Refining a nanobody against an integron gene cassette protein

The target, an integron gene cassette protein from Actinomycetes: MTHEVLRGVAWPYPDGQFPQHLGIVVHRTVLEGEEPARLVTHWDDGDWTMADGVNDPNGNAALVCVEHMVAMDDTLAPLATMPPGTQAWRWKSSDPWTIEPHEIEAQA

The starting binder, a nanobody: QLQLVESGGGLVQAGGSMRLSCAASGSITKDTMGWHRQAPGKQRELVAAIRRGSTYYDDSVKGRFTISRDNTKNTVYLQMNSLKVEDTAVYYCARYDYSDFDTVYWGQGTQVTVSS

Predicted structure:
Amino acid sequence: MTHEVLRGVAWPYPDGQFPQHLGIVVHRTVLEGEEPARLVTHWDDGDWTMADGVNDPNGNAALVCVEHMVAMDDTLAPLATMPPGTQAWRWKSSDPWTIEPHEIEAQA
Amino acid sequence: QLQLVESGGGLVQAGGSMRLSCAASGSITKDTMGWHRQAPGKQRELVAAIRRGSTYYDDSVKGRFTISRDNTKNTVYLQMNSLKVEDTAVYYCARYDYSDFDTVYWGQGTQVTVSS
């Protein structure tokens, strides 16, 4: 855990790299290494989230610096070039990321 | 809100087959849908999942179980073949909400019992 956690950093990031101390909300299962990161979302509002994508988090998530998550799993580093409103997903940490638009629309 | 109703469970002899269904009250097209199971004295575990047209299986069921989805009926299926006594559990359907970071909807569960 670093000294402080930043929000609202404008995208695109310099050199296509996550800024130091950029905040990301991470489900406990991923943070504790119990499950791989399967779902990484760069939301329209500029926030980042990371989930295992298949387990109920039971409201257990923590705000951490993204650089700590990259230190745990360097396959996260290239995701810094994902614009807001996109989501990366995969089943296993050995799989390449699939990146697609993440649109929030009301459903009937 | 969205409701999930499982059906298809019951008693079956080892080596047999069974198909579970999970009907959702609304669209599931964008969601990750999964089947979990919980055997007595054990933690609930992921069995299979489907997102878009891509599927995932736990190693213990790979080659024997098939997850599928019919978006026109808002229904997810688990075809279970070559059943083993070890597959005995309550099977739960799960919906991982596309638009909400920490919401998962669960069905009530359906018992599958595999006798030797």

The site includes target strands carrying Val25, His27, Thr49, Gln87, Trp89 and Glu100, and loops carrying Val54, Trp91 and His102. The nanobody meets it with its framework and its binding loops, CDR1 to CDR3. Numbering is sequential along each chain, not an antibody scheme.

Nothing here is measured; structures and outcomes alike are computed predictions. Each step makes substitutions in the working design, the best binder so far, and is compared with it.

Q: Which direction does binding move with isoleucine in place of Tyr98 and tyrosine in place of Asp102, both in CDR3?

A: Sharply downward, in the prediction. Tyr98 hydrogen-bonds to the target backbone at Pro101 and Glu103, while Asp102 only grazes the target. The variant cannot be placed reliably, so its contacts offer no explanation.

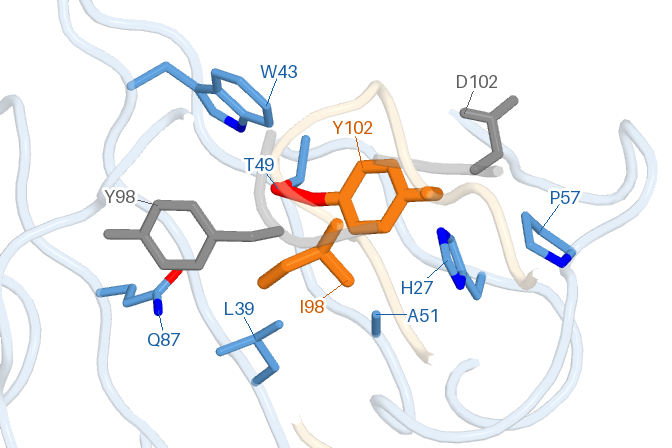
Isoleucine at 98 and tyrosine at 102, old side chains gray and new orange, with target residues including His27, Leu39 and Pro57 in blue. Here and below, any dashes link polar atoms that lie close in one sampled model; the text goes by what most predictions agree on, which may be fewer bonds.

Q: Do phenylalanine in place of CDR3's Tyr96 and tyrosine in place of Asp102 affect binding?

A: They seem to: predicted binding weakens. Tyr102 gains hydrogen bonds to target Thr41 and Thr49, but Phe96, lacking a hydroxyl, loses the bond to target Val54's backbone. Binder Tyr98 also gives up its original backbone partners, and these losses may outweigh the gains.

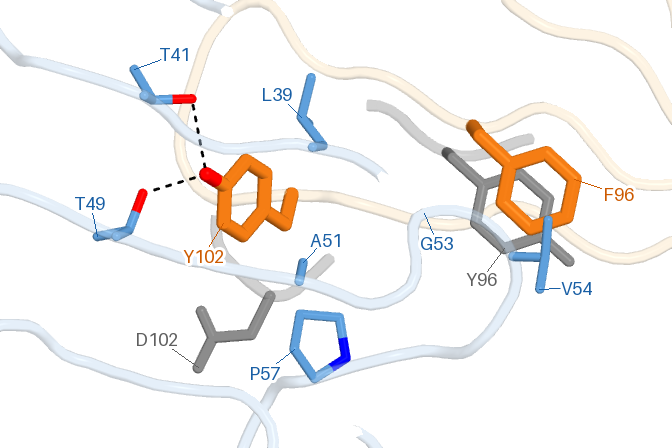
Phenylalanine at 96 and tyrosine at 102, with target Thr41, Thr49 and Val54.

Q: Can I order isoleucine in place of Thr32, tyrosine in place of Arg51 and isoleucine in place of Tyr98 without losing binding?

A: Yes, binding is predicted to improve, and this becomes the working design. In CDR1, Ile32 keeps target Trp91 and adds Gly53. In CDR2, Tyr51 trades a salt bridge with target Glu100 for a hydrogen bond, keeps the bond to Gln87, and lays a ring against Trp89 and Trp91. Better nonpolar packing may offset Tyr98's lost side-chain bonds, though no substitution is isolated.

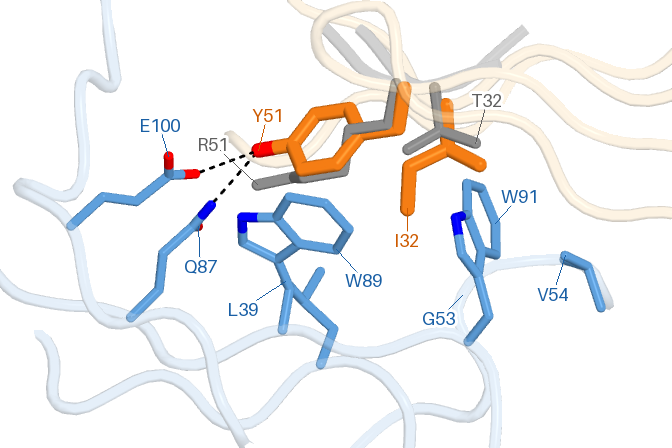
Isoleucine at 32 and tyrosine at 51, with target Gln87, Trp89, Trp91 and Glu100.

Q: Which way does binding go with leucine in place of Ile32 and isoleucine in place of CDR2's Ser54?

A: Far downward, as computed, with no dependable arrangement of the complex. Both original residues touch target Trp91. Losing serine's hydrogen-bonding hydroxyl or reshaping position 32 could spoil that fit.

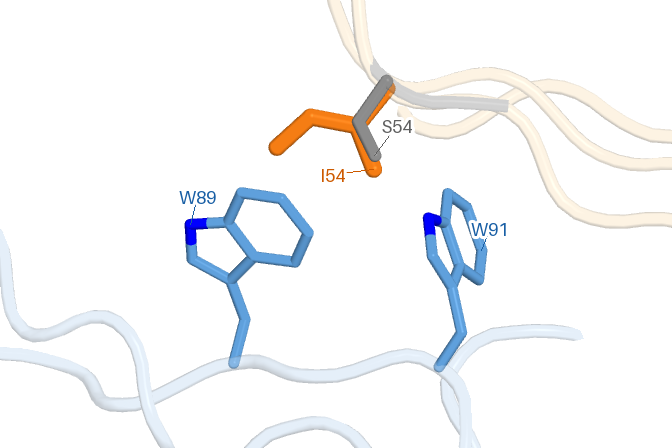
Isoleucine at 54, overlaid on the earlier design's pose, with target Trp89 and Trp91.

Q: Do methionine in place of Tyr96 and tyrosine in place of CDR3's Phe101 change binding?

A: Apparently: modelled binding weakens greatly. Tyr96 rests on target Leu39 and Gly53, and Phe101 on a patch including Val25, His27 and Met50. The variant's placement is too uncertain to show what fails.

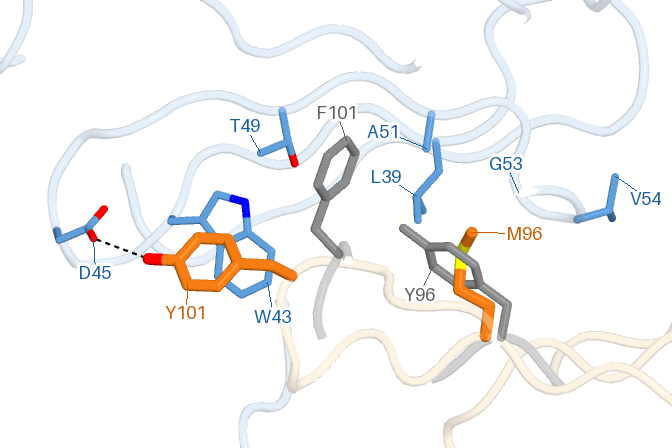
Methionine at 96 and tyrosine at 101, with target Leu39, Trp43 and Thr49.

Q: Can I safely order phenylalanine in place of Tyr51 and aspartate in place of Phe101?

A: No, predicted binding drops steeply, and no convincing complex emerges. The pair removes the hydroxyl that bonds to target Gln87 and Glu100 and swaps a well-packed ring for a charge. Either could be costly.

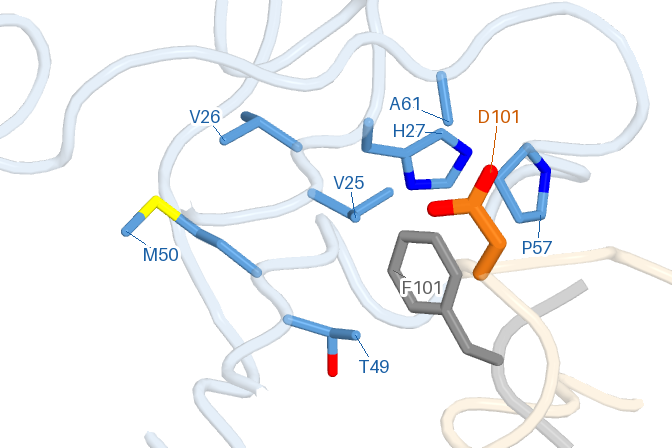
Aspartate at 101, overlaid on the earlier design's pose, with target Val25, His27 and Met50.

Q: Where does binding move with arginine in place of Tyr51, phenylalanine in place of Tyr96 and tyrosine in place of Phe101?

A: Downward, by prediction. Arg51 regains its salt bridge to target Glu100, and Phe96 adds contact with Val54. Tyr101, however, leaves most of the Val25 patch and lies against target Trp43 and Thr49, perhaps because its hydroxyl fits the patch poorly.

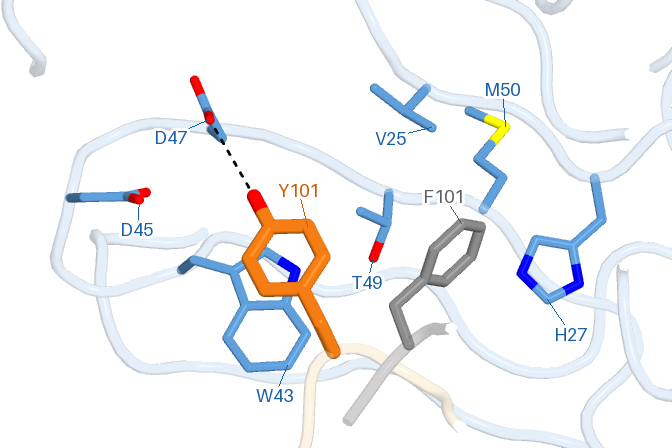
Tyrosine at 101, with target Val25, Trp43 and Thr49.

Q: Can you tell me whether tyrosine in place of CDR2's Arg52 and tyrosine in place of Ile98 affect binding?

A: They seem to: computed binding is much weaker, and the binder finds no clear position. Tyrosine cannot reproduce Arg52's salt bridge to target Glu100, a plausible cause, though the larger residue at 98 may contribute.

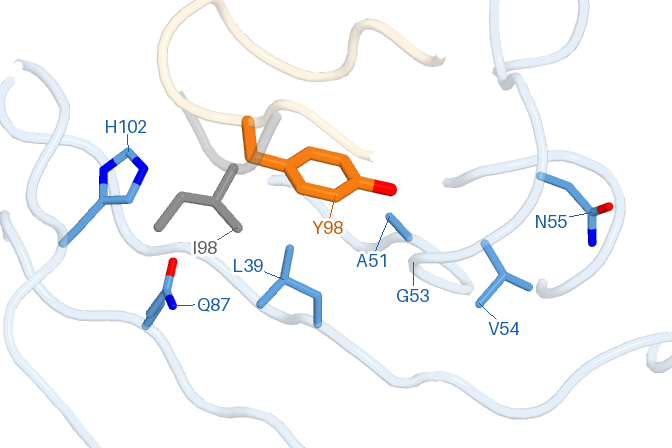
Tyrosine at 98, overlaid on the earlier design's pose, with target Leu39, Gly53 and His102.

Q: Can I order threonine in place of Lys30 and leucine in place of Val104 without worry?

A: Yes, binding is expected to improve, and both enter the working design. Thr30 in CDR1 gives up a salt bridge to target Glu103. In CDR3, the longer Leu104 reaches target Val54 and Asn55 as well as Asp56, and that wider packing may be worth more than the charge pair.

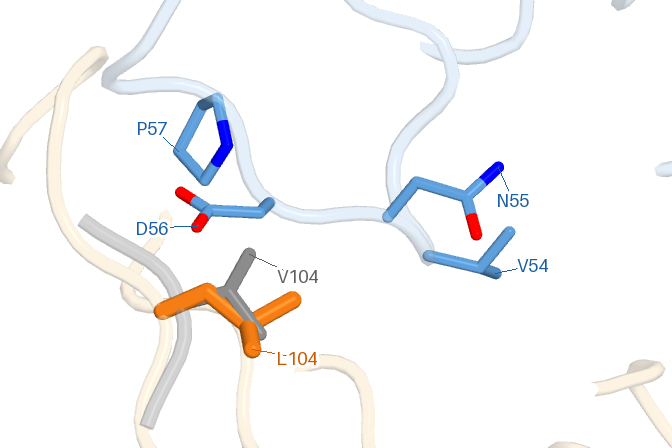
Leucine at 104, with target Val54, Asn55 and Asp56.

Q: Which direction does binding take with phenylalanine in place of Arg52, leucine in place of CDR2's Thr55 and serine in place of CDR3's Asp100?

A: Steeply downward, in the model. The salt bridge to target Glu100 disappears, the binder shifts, and its Ile98 loses target His102. Thr55 and Asp100 hardly touch the target to begin with, so suspicion falls on position 52.

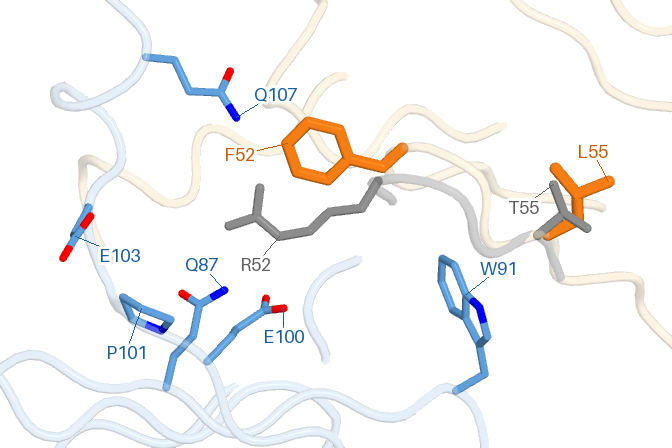
Phenylalanine at 52 and leucine at 55, with target Trp91 and Glu100.

Q: Do histidine in place of Tyr51, isoleucine in place of Ser54 and glutamine in place of Phe101 affect binding?

A: It appears so: predicted binding weakens markedly. His51 still lies against the target's tryptophans but loses the hydrogen bond to Gln87. Polar Gln101 leaves the Val25 patch, and framework His36 loses its bond to target Val54.

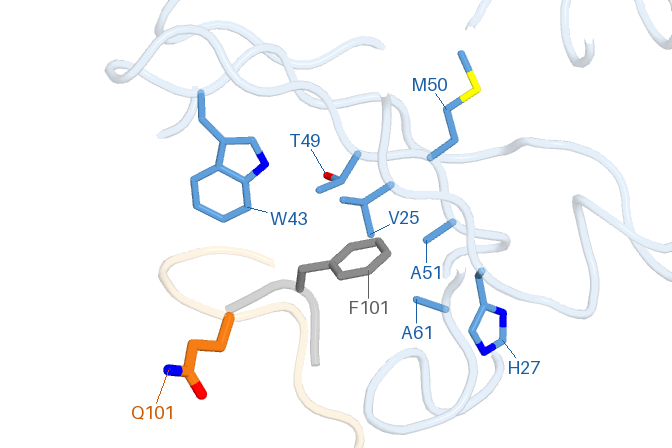
Glutamine at 101, with target Val25, His27 and Trp43.

Q: Is it safe to order histidine in place of Tyr51, phenylalanine in place of Tyr96 and aspartate in place of Phe101?

A: No, a large drop is predicted. His51 again misses target Gln87, Phe96 trades target His27 and Ala51 for Leu39, and Asp101 merely brushes Trp43. Losses in both loops probably add up.

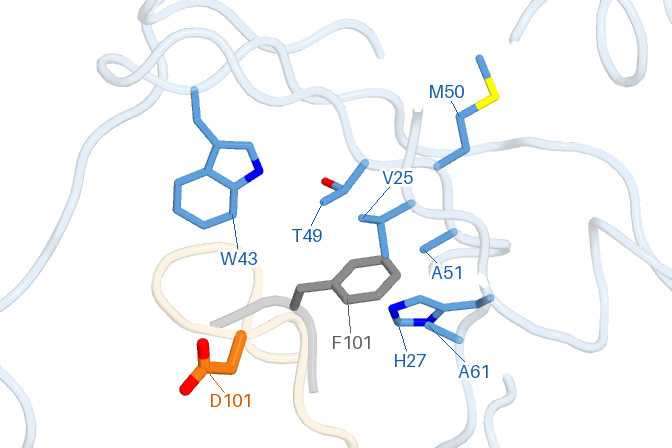
Aspartate at 101, with target His27, Trp43 and Ala51.

Q: Which way does binding move with aspartate in place of CDR2's Tyr56 and tyrosine in place of Asp102?

A: Upward, as modelled, and the working design takes both. The binder's new Asp56 stays against target Trp91 and forms a salt bridge with Lys92, while Tyr102 makes only glancing contacts. The charge pair is the likelier explanation, though it is not tested alone.

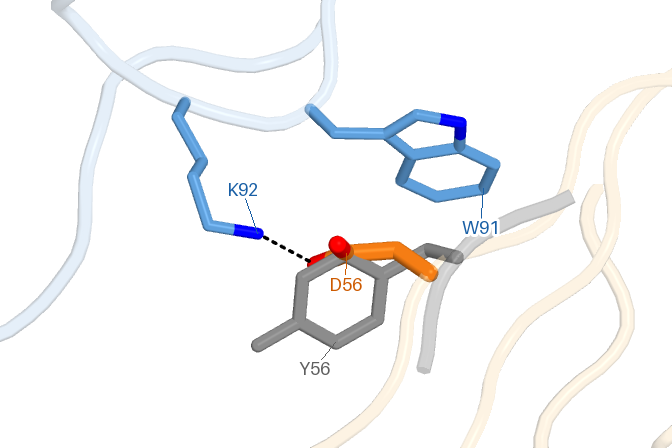
Aspartate at binder position 56, with target Trp91 and Lys92.

Q: Does binding respond to asparagine in place of Thr55, phenylalanine in place of Asp100 and valine in place of Phe101?

A: It seems to: computed binding falls a long way. Valine is nonpolar yet does not take over the ring's contacts on the target's Val25 patch, and neither Asn55 nor Phe100 makes a firm contact in return.

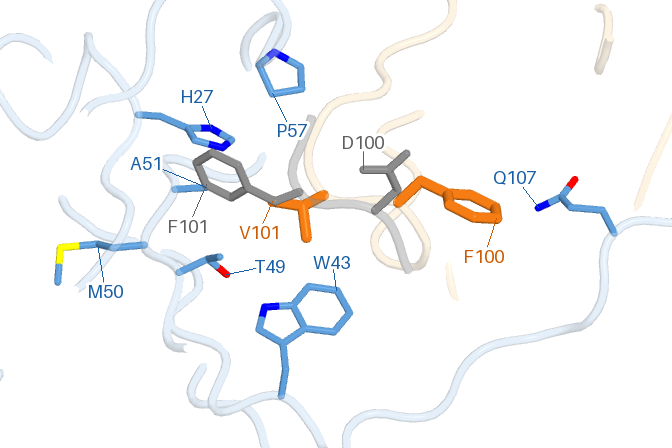
Phenylalanine at 100 and valine at 101, with target His27, Trp43 and Gln107.

Q: Can I order phenylalanine in place of Tyr96, arginine in place of Asp100 and glycine in place of Phe101 without losing binding?

A: Yes, predicted binding holds about steady, though the working design stays unchanged. Gly101 abandons the Val25 patch, but Arg100 bonds to target Glu105's backbone and lies against Gln107, while binder Tyr102 engages target Leu39 and Thr41. Glycine's flexibility may let the loop find these compensating contacts.

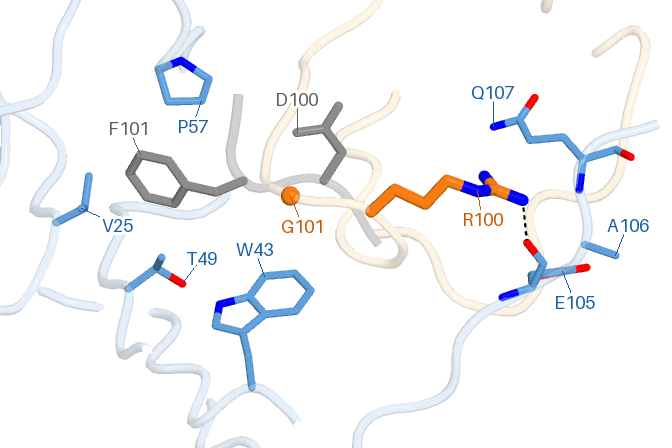
Arginine at 100 and glycine at 101, with target Val25, Glu105 and Gln107.

Q: Where does binding go with arginine in place of Thr30, phenylalanine in place of Tyr51 and arginine in place of Asp100?

A: Far downward, by prediction. Arg30 touches target Glu103, and Arg100 forms salt bridges with target Asp45 and Asp47. Phe51 keeps its tryptophan contacts but cannot hydrogen-bond to target Gln87 or Glu100, which suggests the hydroxyl matters.

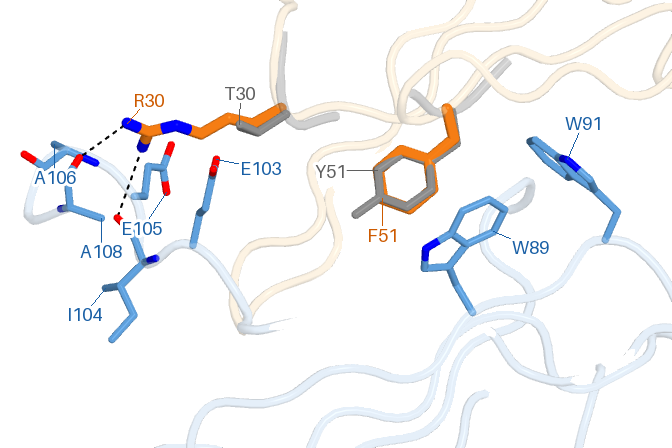
Arginine at 30 and phenylalanine at 51, with target Trp89, Trp91 and Glu103.

Q: Do phenylalanine in place of Tyr51 and aspartate in place of Phe101 affect binding in the present working design?

A: They seem to: predicted binding is again far weaker. The hydrogen bonds from position 51 vanish, Asp101 finds no lasting partner, and the binder shifts. Its Tyr102 picks up target His27, Leu39 and Thr41, apparently too little to compensate.

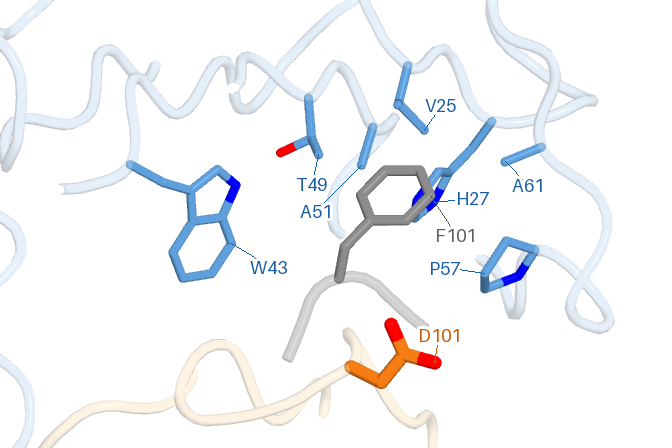
Aspartate at 101, with target Val25, His27 and Pro57.

The best design overall carries Thr30, Ile32, Tyr51, Asp56, Ile98, Tyr102 and Leu104. It is predicted to bind far better than the start, with a confidently modelled interface.

Its sequence: QLQLVESGGGLVQAGGSMRLSCAASGSITTDIMGWHRQAPGKQRELVAAIYRGSTDYDDSVKGRFTISRDNTKNTVYLQMNSLKVEDTAVYYCARYDISDFYTLYWGQGTQVTVSS

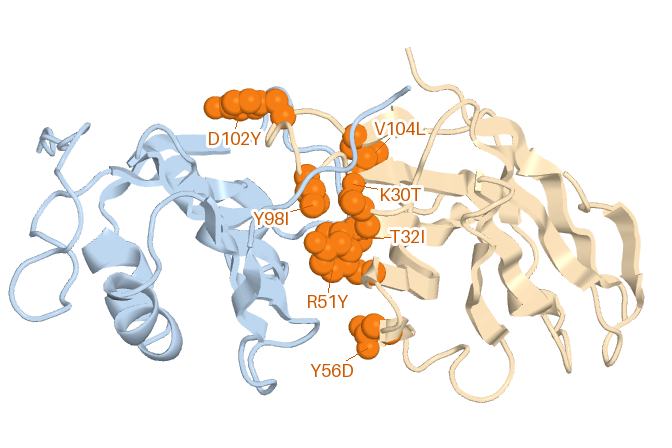
The final complex, target pale blue and binder pale orange, with side chains that differ from the start as orange spheres.

Around target Trp89 and Trp91, the predictions favor nonpolar packing edged with polar bonds: binder Ile32, a hydroxyl-bearing ring at 51 and a small polar serine at 54. They also favor matched charges, with binder Arg52 facing target Glu100 and binder Asp56 facing target Lys92.

In CDR3, they favor tyrosine at 96 against target Leu39 and Gly53, isoleucine at 98 beside His102, phenylalanine at 101 on the Val25 patch, and leucine at 104 on the Val54 loop, which framework His36 and Leu46 also hold.

They argue against replacing Tyr51, putting an aromatic residue at 52 or putting isoleucine at 54. Replacing Phe101 accompanies a predicted loss except in the glycine variant, where neighboring residues find new contacts. Because every step combines substitutions, these preferences are inferences about each position.